# Side-chain edits in a minibinder for a DUF4183 protein

The target is a DUF4183 domain-containing protein from Bacillales.

Target sequence: MAGVKTLINTTTATLQITLYARAGSNPVNQGPALNVTLLPNQTLTVQYGSDANPFLNGIAVFTIANNDLYSKVQFVLARGSELDNVLNNNNVLVISKVLTDYLITGVVSPFFPS

Starting binder sequence: DVTTIEATVELLKDKPDGKGEVEVPITVTAEVDRANNTVKVRVKSDEITDASILRNLDYVFAFVKGLLPPGFRGAEPPKNYPN

The predicted pose of the binder on its target:
């Protein structure tokens, strides 16, 4: 089964989110990217990868607002790392803003697809 | 392990009268966190607008790419961003 993730934008900004799939099991092998637009306070459930490649390997958050460009990209370095657990052991990713930074928190919720 | 790189670059901005362009200095900040394989790029300026930032987006990211350590995956603007 391909990967499924629910994205929740809790911020007042429109965010361009990129989900990077992993090719196979080794994080060194990057798969295709999925680009998603999240409006303020929007929840979206998306599918990524394939049966053979159901894992995420990275995430990017991008926005331009109020004369302020923000771009952050993170890639998984190793299986079992903190980012690997955030992206692949949670069915929900919550994007929030703290001060000037955008943070990604993993959540396990029974109210969304796994 | 976080390295912050700041550089001042000159970006083109339309003159208020619509007749030509002027160069304005802006600060581009890149934070590189090797331990977490994270690249964060910021541009904030009172002298340019969102539209000016968007117009110069490829230049900003090309400039940042030249500052990143070898072998580091760079930040790229999203392909679906409207301009």
């Amino acid at each position: 089964m391909a990967g499924v993730k629910t994205l929740i934008n809790t911020t007042t900004a429109t965010l361009q989110i990129t989900l990077y799939a992993r090719a196979g099991s080794n994080p060194v092998n990057q798969g295709p990217a999925l680009n998603v637009t999240l409006l303020p306070n929007q929840t979206l459930t998306v599918q990524y990868g394939s049966d053979a490649n159901p894992f995420l390997n990275g995430i990017a958050v991008f926005t331009i607002a109020n004369n302020d460009l923000y771009s952050k990209v993170q890639f998984v370095l190793a299986r079992g790392s903190e980012l690997d657990n955030v992206l692949n052991n949670n069915n929900v990713l919550v994007i929030s803003k703290v001060l000037t930074d955008y943070l990604i928190t993993g959540v396990v919720s029974p109210f969304f697809p796994s | 392990d976080v390295t912050t790189i700041e550089a001042t670059v000159e970006l083109l901005k339309d003159k208020p009268d619509g007749k030509g362009e002027v160069e304005v200095p802006i600060t581009v900040t890149a934070e590189v966190d090797r331990a977490n394989n994270t690249v964060k790029v910021r541009v904030k300026s009172d002298e340019i607008t969102d539209a000016s930032i968007l117009r110069n987006l490829d230049y900003v990211f090309a400039f940042v790419k030249g500052l990143l350590p070898p072998g580091f995956r760079g930040a790229e603007p999203p392909k679906n961003y409207p301009n």

All structures and outcomes here are computed predictions, and none has been tested by experiment.

1. Does the R73->F variant enhance binding to the target? No, it sharply reduces predicted binding, so the starting design remains the baseline. The binder's loop arginine hydrogen-bonds to target Q30 and rests against target F75. Phenylalanine cannot make that hydrogen bond, which may contribute, but the variant cannot be placed reliably on the target, so its contacts are unknown.

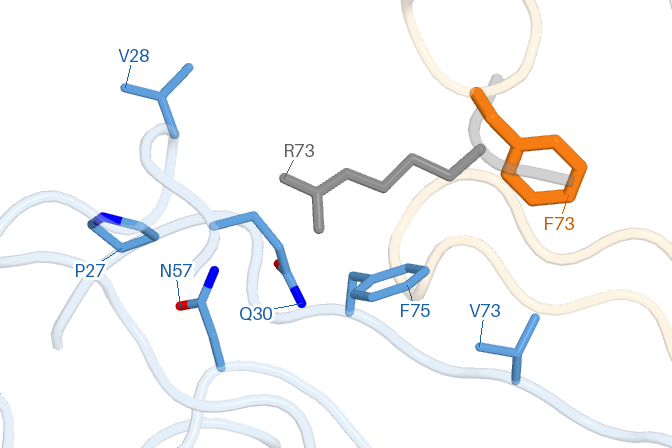
R73->F laid onto the earlier pose near target Q30, V73 and F75, with the old side chain gray, the new one orange and target residues blue. Throughout, dashed lines are the polar contacts of just the one model drawn; the text counts only contacts that most of the models share.

2. Would R42->Y/V43->I make a stronger or a weaker candidate? Much weaker, the prediction suggests, and neither edit is kept. In the binder's third strand, R42 forms a salt bridge with target D68, lies against Y70 and hydrogen-bonds to T100, while binder V43 pairs backbones with target L69. Losing the positive charge is a plausible cause, though the variant has no dependable pose and the edits cannot be separated.

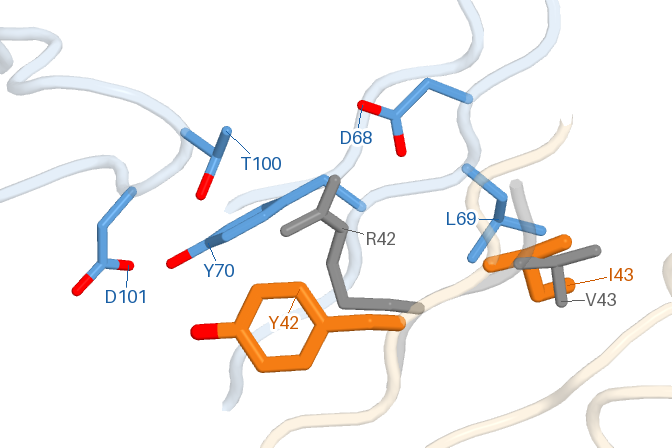
R42->Y/V43->I laid onto the earlier pose, with target D68, L69, Y70, T100 and D101.

3. What verdict would you give I48->L? Favourable; predicted binding goes up, and the edit joins the baseline. Either side chain at this binder loop position only grazes target N67. A contact appears elsewhere, between binder N80 and target N35, but the local contacts do not explain the gain.

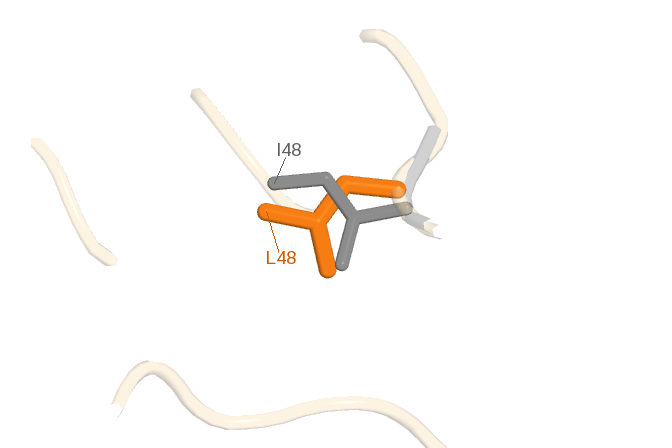
I48->L, with no target residue near enough to be drawn.

4. True or false: compared with the baseline, V39->A/D50->G changes binding very little. False; modelled binding deteriorates greatly, and both edits are dropped. Binder strand position 39 keeps its backbone bond to target V73. In the binder's first helix, glycine gives up D50's packing with target I64 and A65 and its side-chain hydrogen bonds to the N66 and N67 backbone. Binder R42 loses its salt bridge to target D68, and binder S45 its bond to target N67, suggesting that this whole end of the interface loosens.

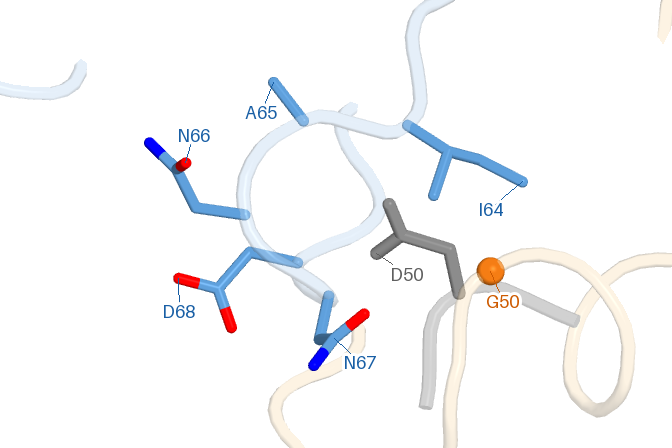
D50->G beside target residues I64 through D68.

5. Does D50->L/K79->R enhance binding? No, it reduces computed binding, and the baseline stands. Leucine at binder position 50 still meets target I64, but its side chain cannot hydrogen-bond to the target's N66 and N67 backbone, a likely cost. The binder's R42 switches its salt bridge from target D68 to D101. Binder loop position 79, previously just brushing target N35, now has no lasting contact.

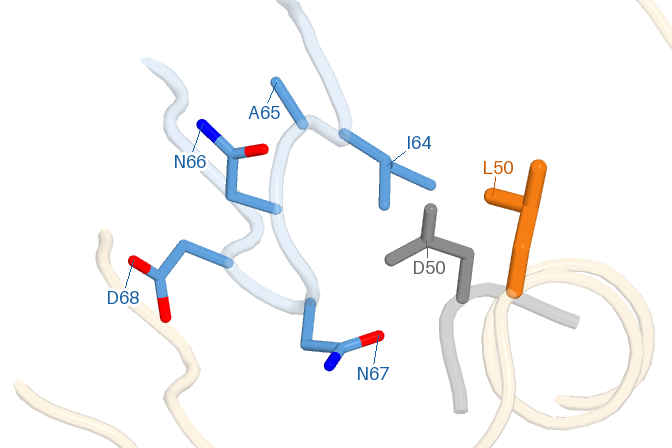
D50->L beside target I64, A65, N66, N67 and D68.

6. Would the G74->L variant be a stronger or a weaker candidate? Stronger, by prediction, and it becomes the baseline. The new loop leucine hardly reaches target V73, yet binder L57, A75 and Y81 gain contacts with target L69, V73 and T63, respectively. Replacing a flexible glycine may steady the loop and help other residues settle against the target.

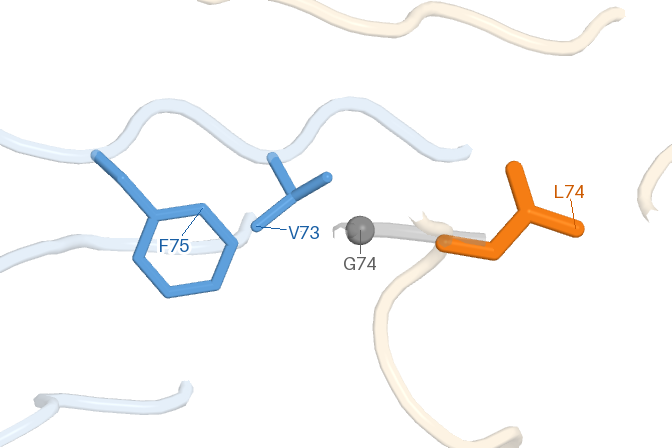
G74->L near target V73 and F75.

7. What verdict would you give S45->N/R73->F? Unfavourable; predicted binding goes down, and the pair is set aside. Binder loop position 45 loses its backbone hydrogen bond to target N67. At binder position 73, phenylalanine abandons the arginine's contact with target F75 and only skims V73. Either loss could matter, although R73->F has already fared badly alone.

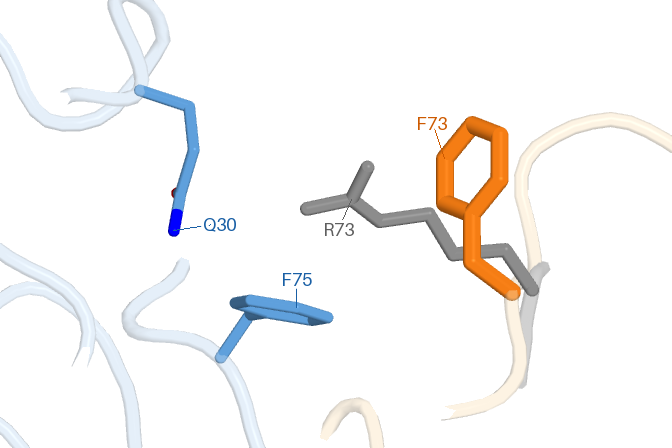
R73->F near target Q30 and F75.

8. True or false: F61->L/E76->G changes binding very little. False; binding is predicted to deteriorate, so the baseline is unchanged. The binder's helix residue F61 lies against target F62, whereas the smaller leucine finds no stable partner. Binder loop position 76 is marginal before and after, but nearby P77 replaces P78 against target F62. Both the lost aromatic contact and a shifted loop are possible causes.

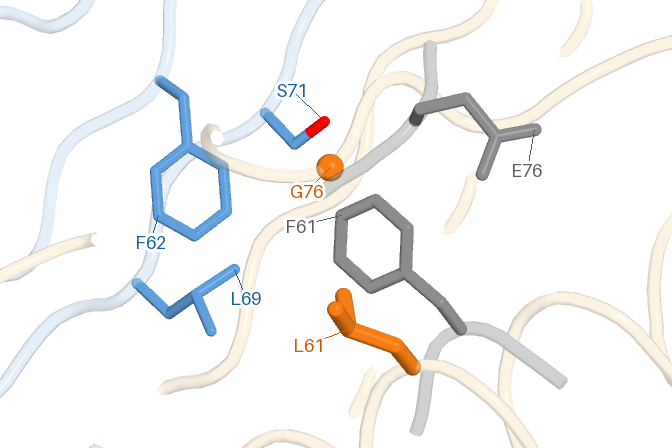
F61->L/E76->G with target F62, L69 and S71.

9. Does R42->K/Y81->L enhance binding? No, predicted binding is essentially unaltered, and the edits are not kept. Lysine at binder position 42 retains the positive charge and the contacts with target Y70 and T100, with a salt bridge to D101 in place of D68. Leucine at binder loop position 81 still covers target Q16 and F62 but lets go of T63 and I64. Preserving charge at one site and hydrophobic bulk at the other may be enough.

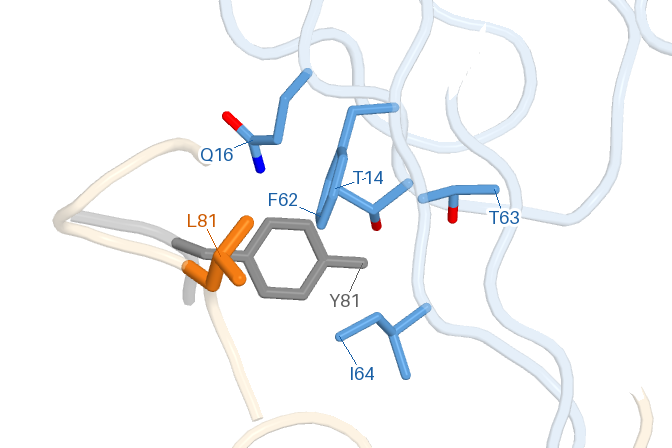
Y81->L with target Q16, F62, T63 and I64.

10. Would R34->Q/L57->M make a stronger or a weaker candidate? Weaker, as modelled, and the baseline holds. Binder loop position 34 stays at the fringe of target L77, and methionine at helix position 57 meets target F62 and L69 as leucine does. Target F62, however, loses binder F61 and gains binder L54. The longer, more flexible methionine may disturb the helix packing, though its effect is not isolated.

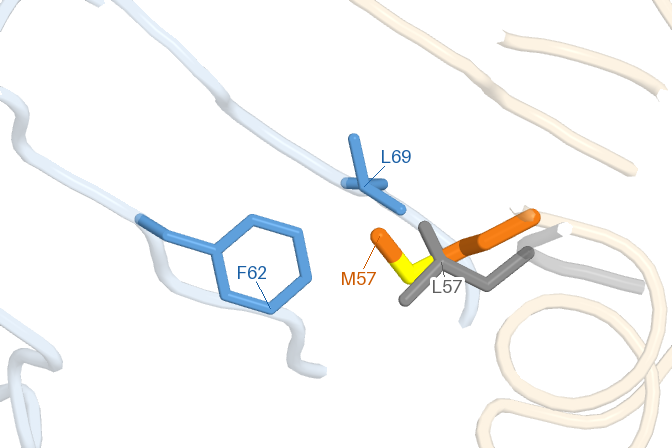
L57->M with target F62 and L69.

11. What verdict would you give V43->Q/D50->Y? Very unfavourable; computed binding falls steeply, and both edits are discarded. Glutamine at binder position 43 keeps the backbone bond to target L69 but loses valine's hydrophobic contact with it. Tyrosine at binder position 50 touches target I64 without aspartate's bonds to the N66 and N67 backbone. Binder S45 also loses its bond to target N67, so a bulky ring may fit poorly beside this turn.

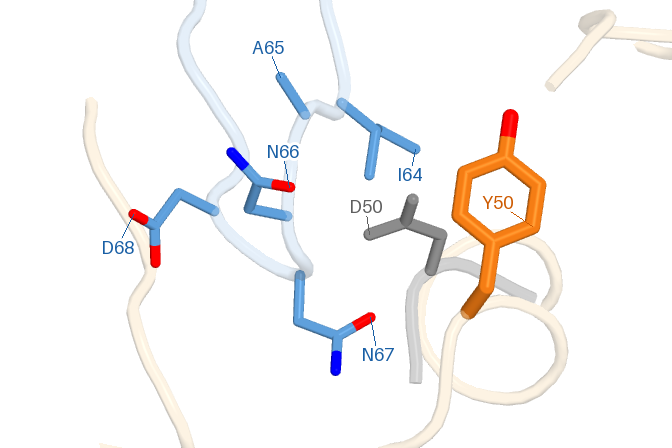
D50->Y beside target residues I64 through D68.

12. True or false: K40->H changes binding very little. False; predicted binding deteriorates, and lysine stays. Both side chains at this binder strand position lie against target Y70 and K72, but only lysine forms a salt bridge with target D101. Histidine is shorter and mostly uncharged at neutral pH, which probably explains the decline. Binder I53 also loses contact with target L69.

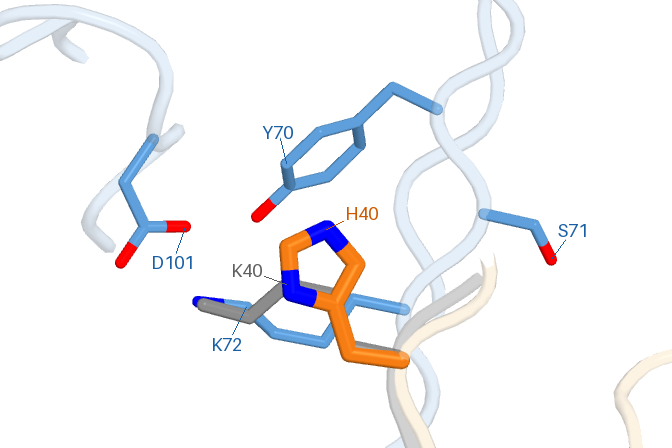
K40->H with target Y70, S71, K72 and D101.

13. Does N36->T/S45->T enhance binding? Yes, it enhances predicted binding, and both edits enter the baseline. Binder loop position 36 trades a faint contact with target F75 for one with Q74, while binder T45 preserves the backbone bond to target N67. The contacts do not explain the gain. Threonine favours extended backbones, so it might stabilize the strand that these positions flank.

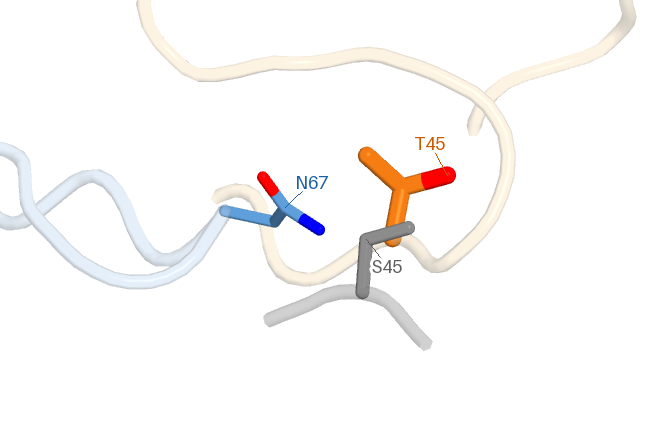
S45->T beside target N67.

14. Would D50->S/Y81->S make a stronger or a weaker candidate? Weaker, the prediction suggests, and neither edit is carried forward. Serine at binder position 50 still touches target I64 and hydrogen-bonds to N67, but no longer engages A65 or N66. At binder position 81, serine loses the tyrosine's entire hold on target Q16, F62, T63 and I64. Uncovering that patch plausibly contributes, though either edit could be responsible.

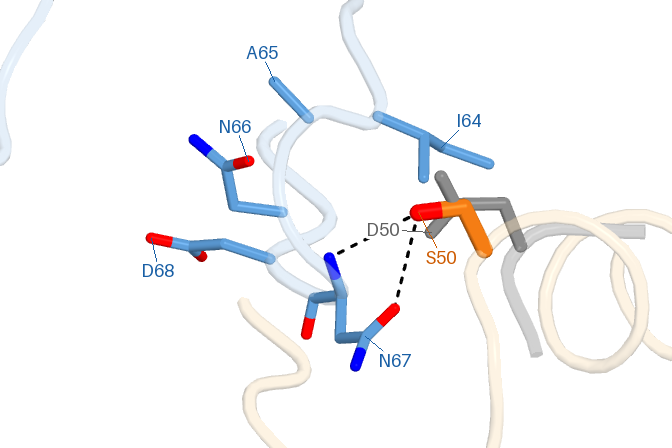
D50->S beside target I64, A65, N66, N67 and D68.

15. What verdict would you give A30->V/A75->M? Favourable; modelled binding goes up, and this variant becomes the baseline. At binder loop position 75, alanine reaches only target V73, while methionine extends to A60 and F62 as well. Fuller coverage of this hydrophobic surface is a likely reason. Position 30, in the binder's second strand, has no lasting target contact either way, but valine could help through the fold.

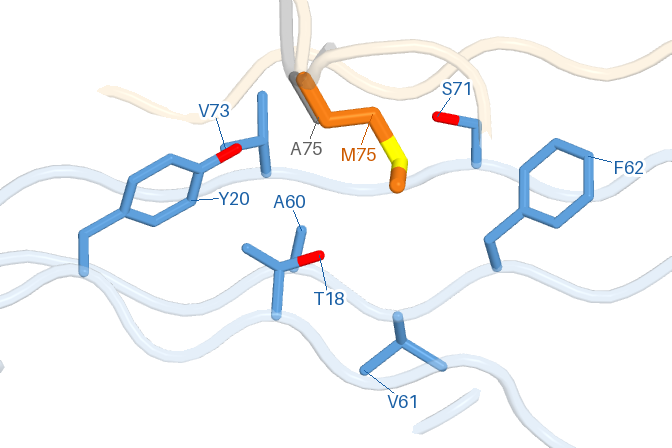
A75->M among target residues including A60, F62 and V73.

16. True or false: L54->M changes binding very little. True, as predicted, and the baseline keeps leucine. Both residues at this binder helix position rest against target I64, so exchanging one hydrophobic side chain for another of similar size appears to add nothing.

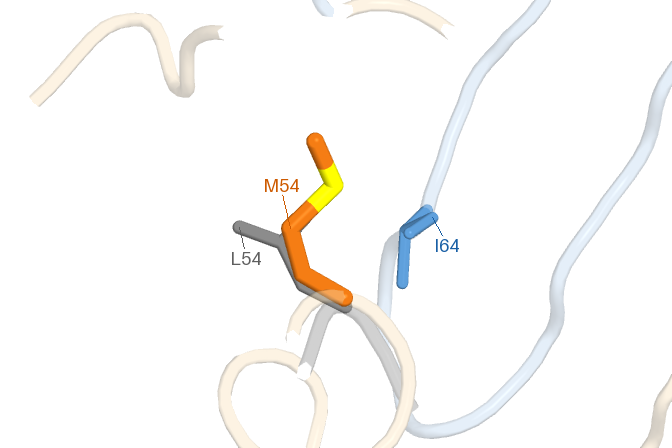
L54->M beside target I64.

17. Does T38->S enhance binding? No, computed binding is about the same, and threonine stays. In the binder's strand, T38 touches target K72 and Q74 and hydrogen-bonds to Q74. Serine keeps only the packing with Q74, and binder N37 loses its backbone pairing with target F75. These contacts near the end of the strand seem to contribute little.

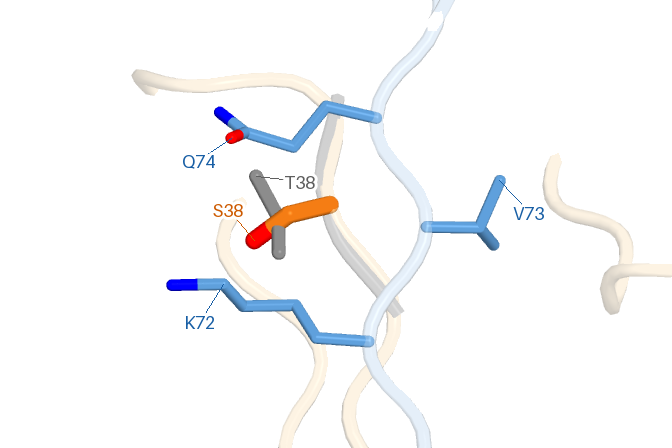
T38->S with target K72, V73 and Q74.

18. Would L54->A make a stronger or a weaker candidate? Neither; it is predicted to be equivalent, and the baseline stands. Alanine on the binder's helix scarcely reaches target I64, against which leucine packs. Together with the methionine result, this suggests that the contact is dispensable.

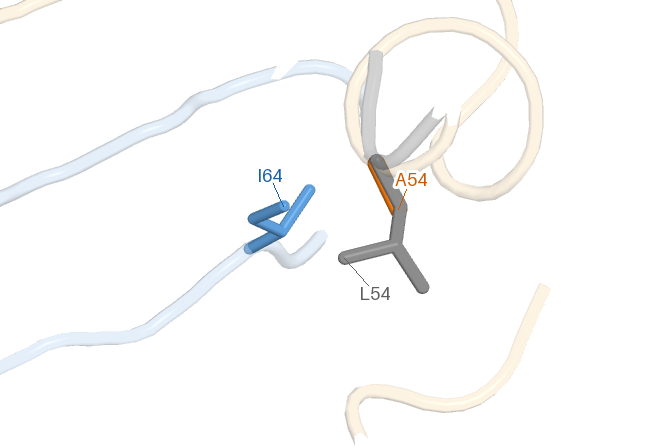
L54->A beside target I64.

The best design overall carries A30->V/N36->T/S45->T/I48->L/G74->L/A75->M. It is predicted to bind far better than the start, with a confidently modelled interface.

Final binder sequence: DVTTIEATVELLKDKPDGKGEVEVPITVTVEVDRATNTVKVRVKTDELTDASILRNLDYVFAFVKGLLPPGFRLMEPPKNYPN

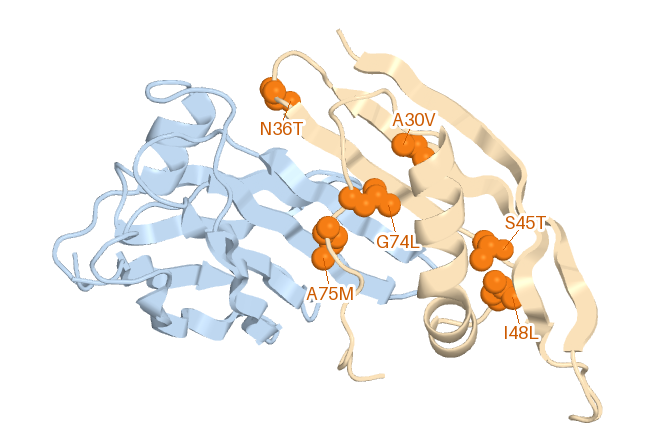
The whole final complex, with the target pale blue, the binder pale orange and side chains that differ from the start as orange spheres.

What does this target want from a binder? The predictions favour a strand whose backbone, from binder N37 to T45, pairs with the target from F75 back to N67. Long, positive side chains at binder positions 40 and 42 suit target D101 and D68. Aspartate is favoured at binder position 50, where it bonds to the backbone of the target's N66 and N67 turn; every variant replacing it fares worse, though each carries a second edit.

The predictions also favour hydrophobic cover around target F62, supplied by binder L57, F61, M75, P78 and a large residue at 81. Leucines at binder positions 48 and 74 help despite little direct contact, as do the threonines at 36 and 45 taken together, while positions 38 and 54 tolerate the changes tried.

On the binder, the clearest things to avoid are phenylalanine in place of R73 and histidine in place of K40. Paired edits also argue, less directly, against removing the charge at 42, placing glutamine at 43 or methionine at 57, shrinking F61, or cutting Y81 down to serine.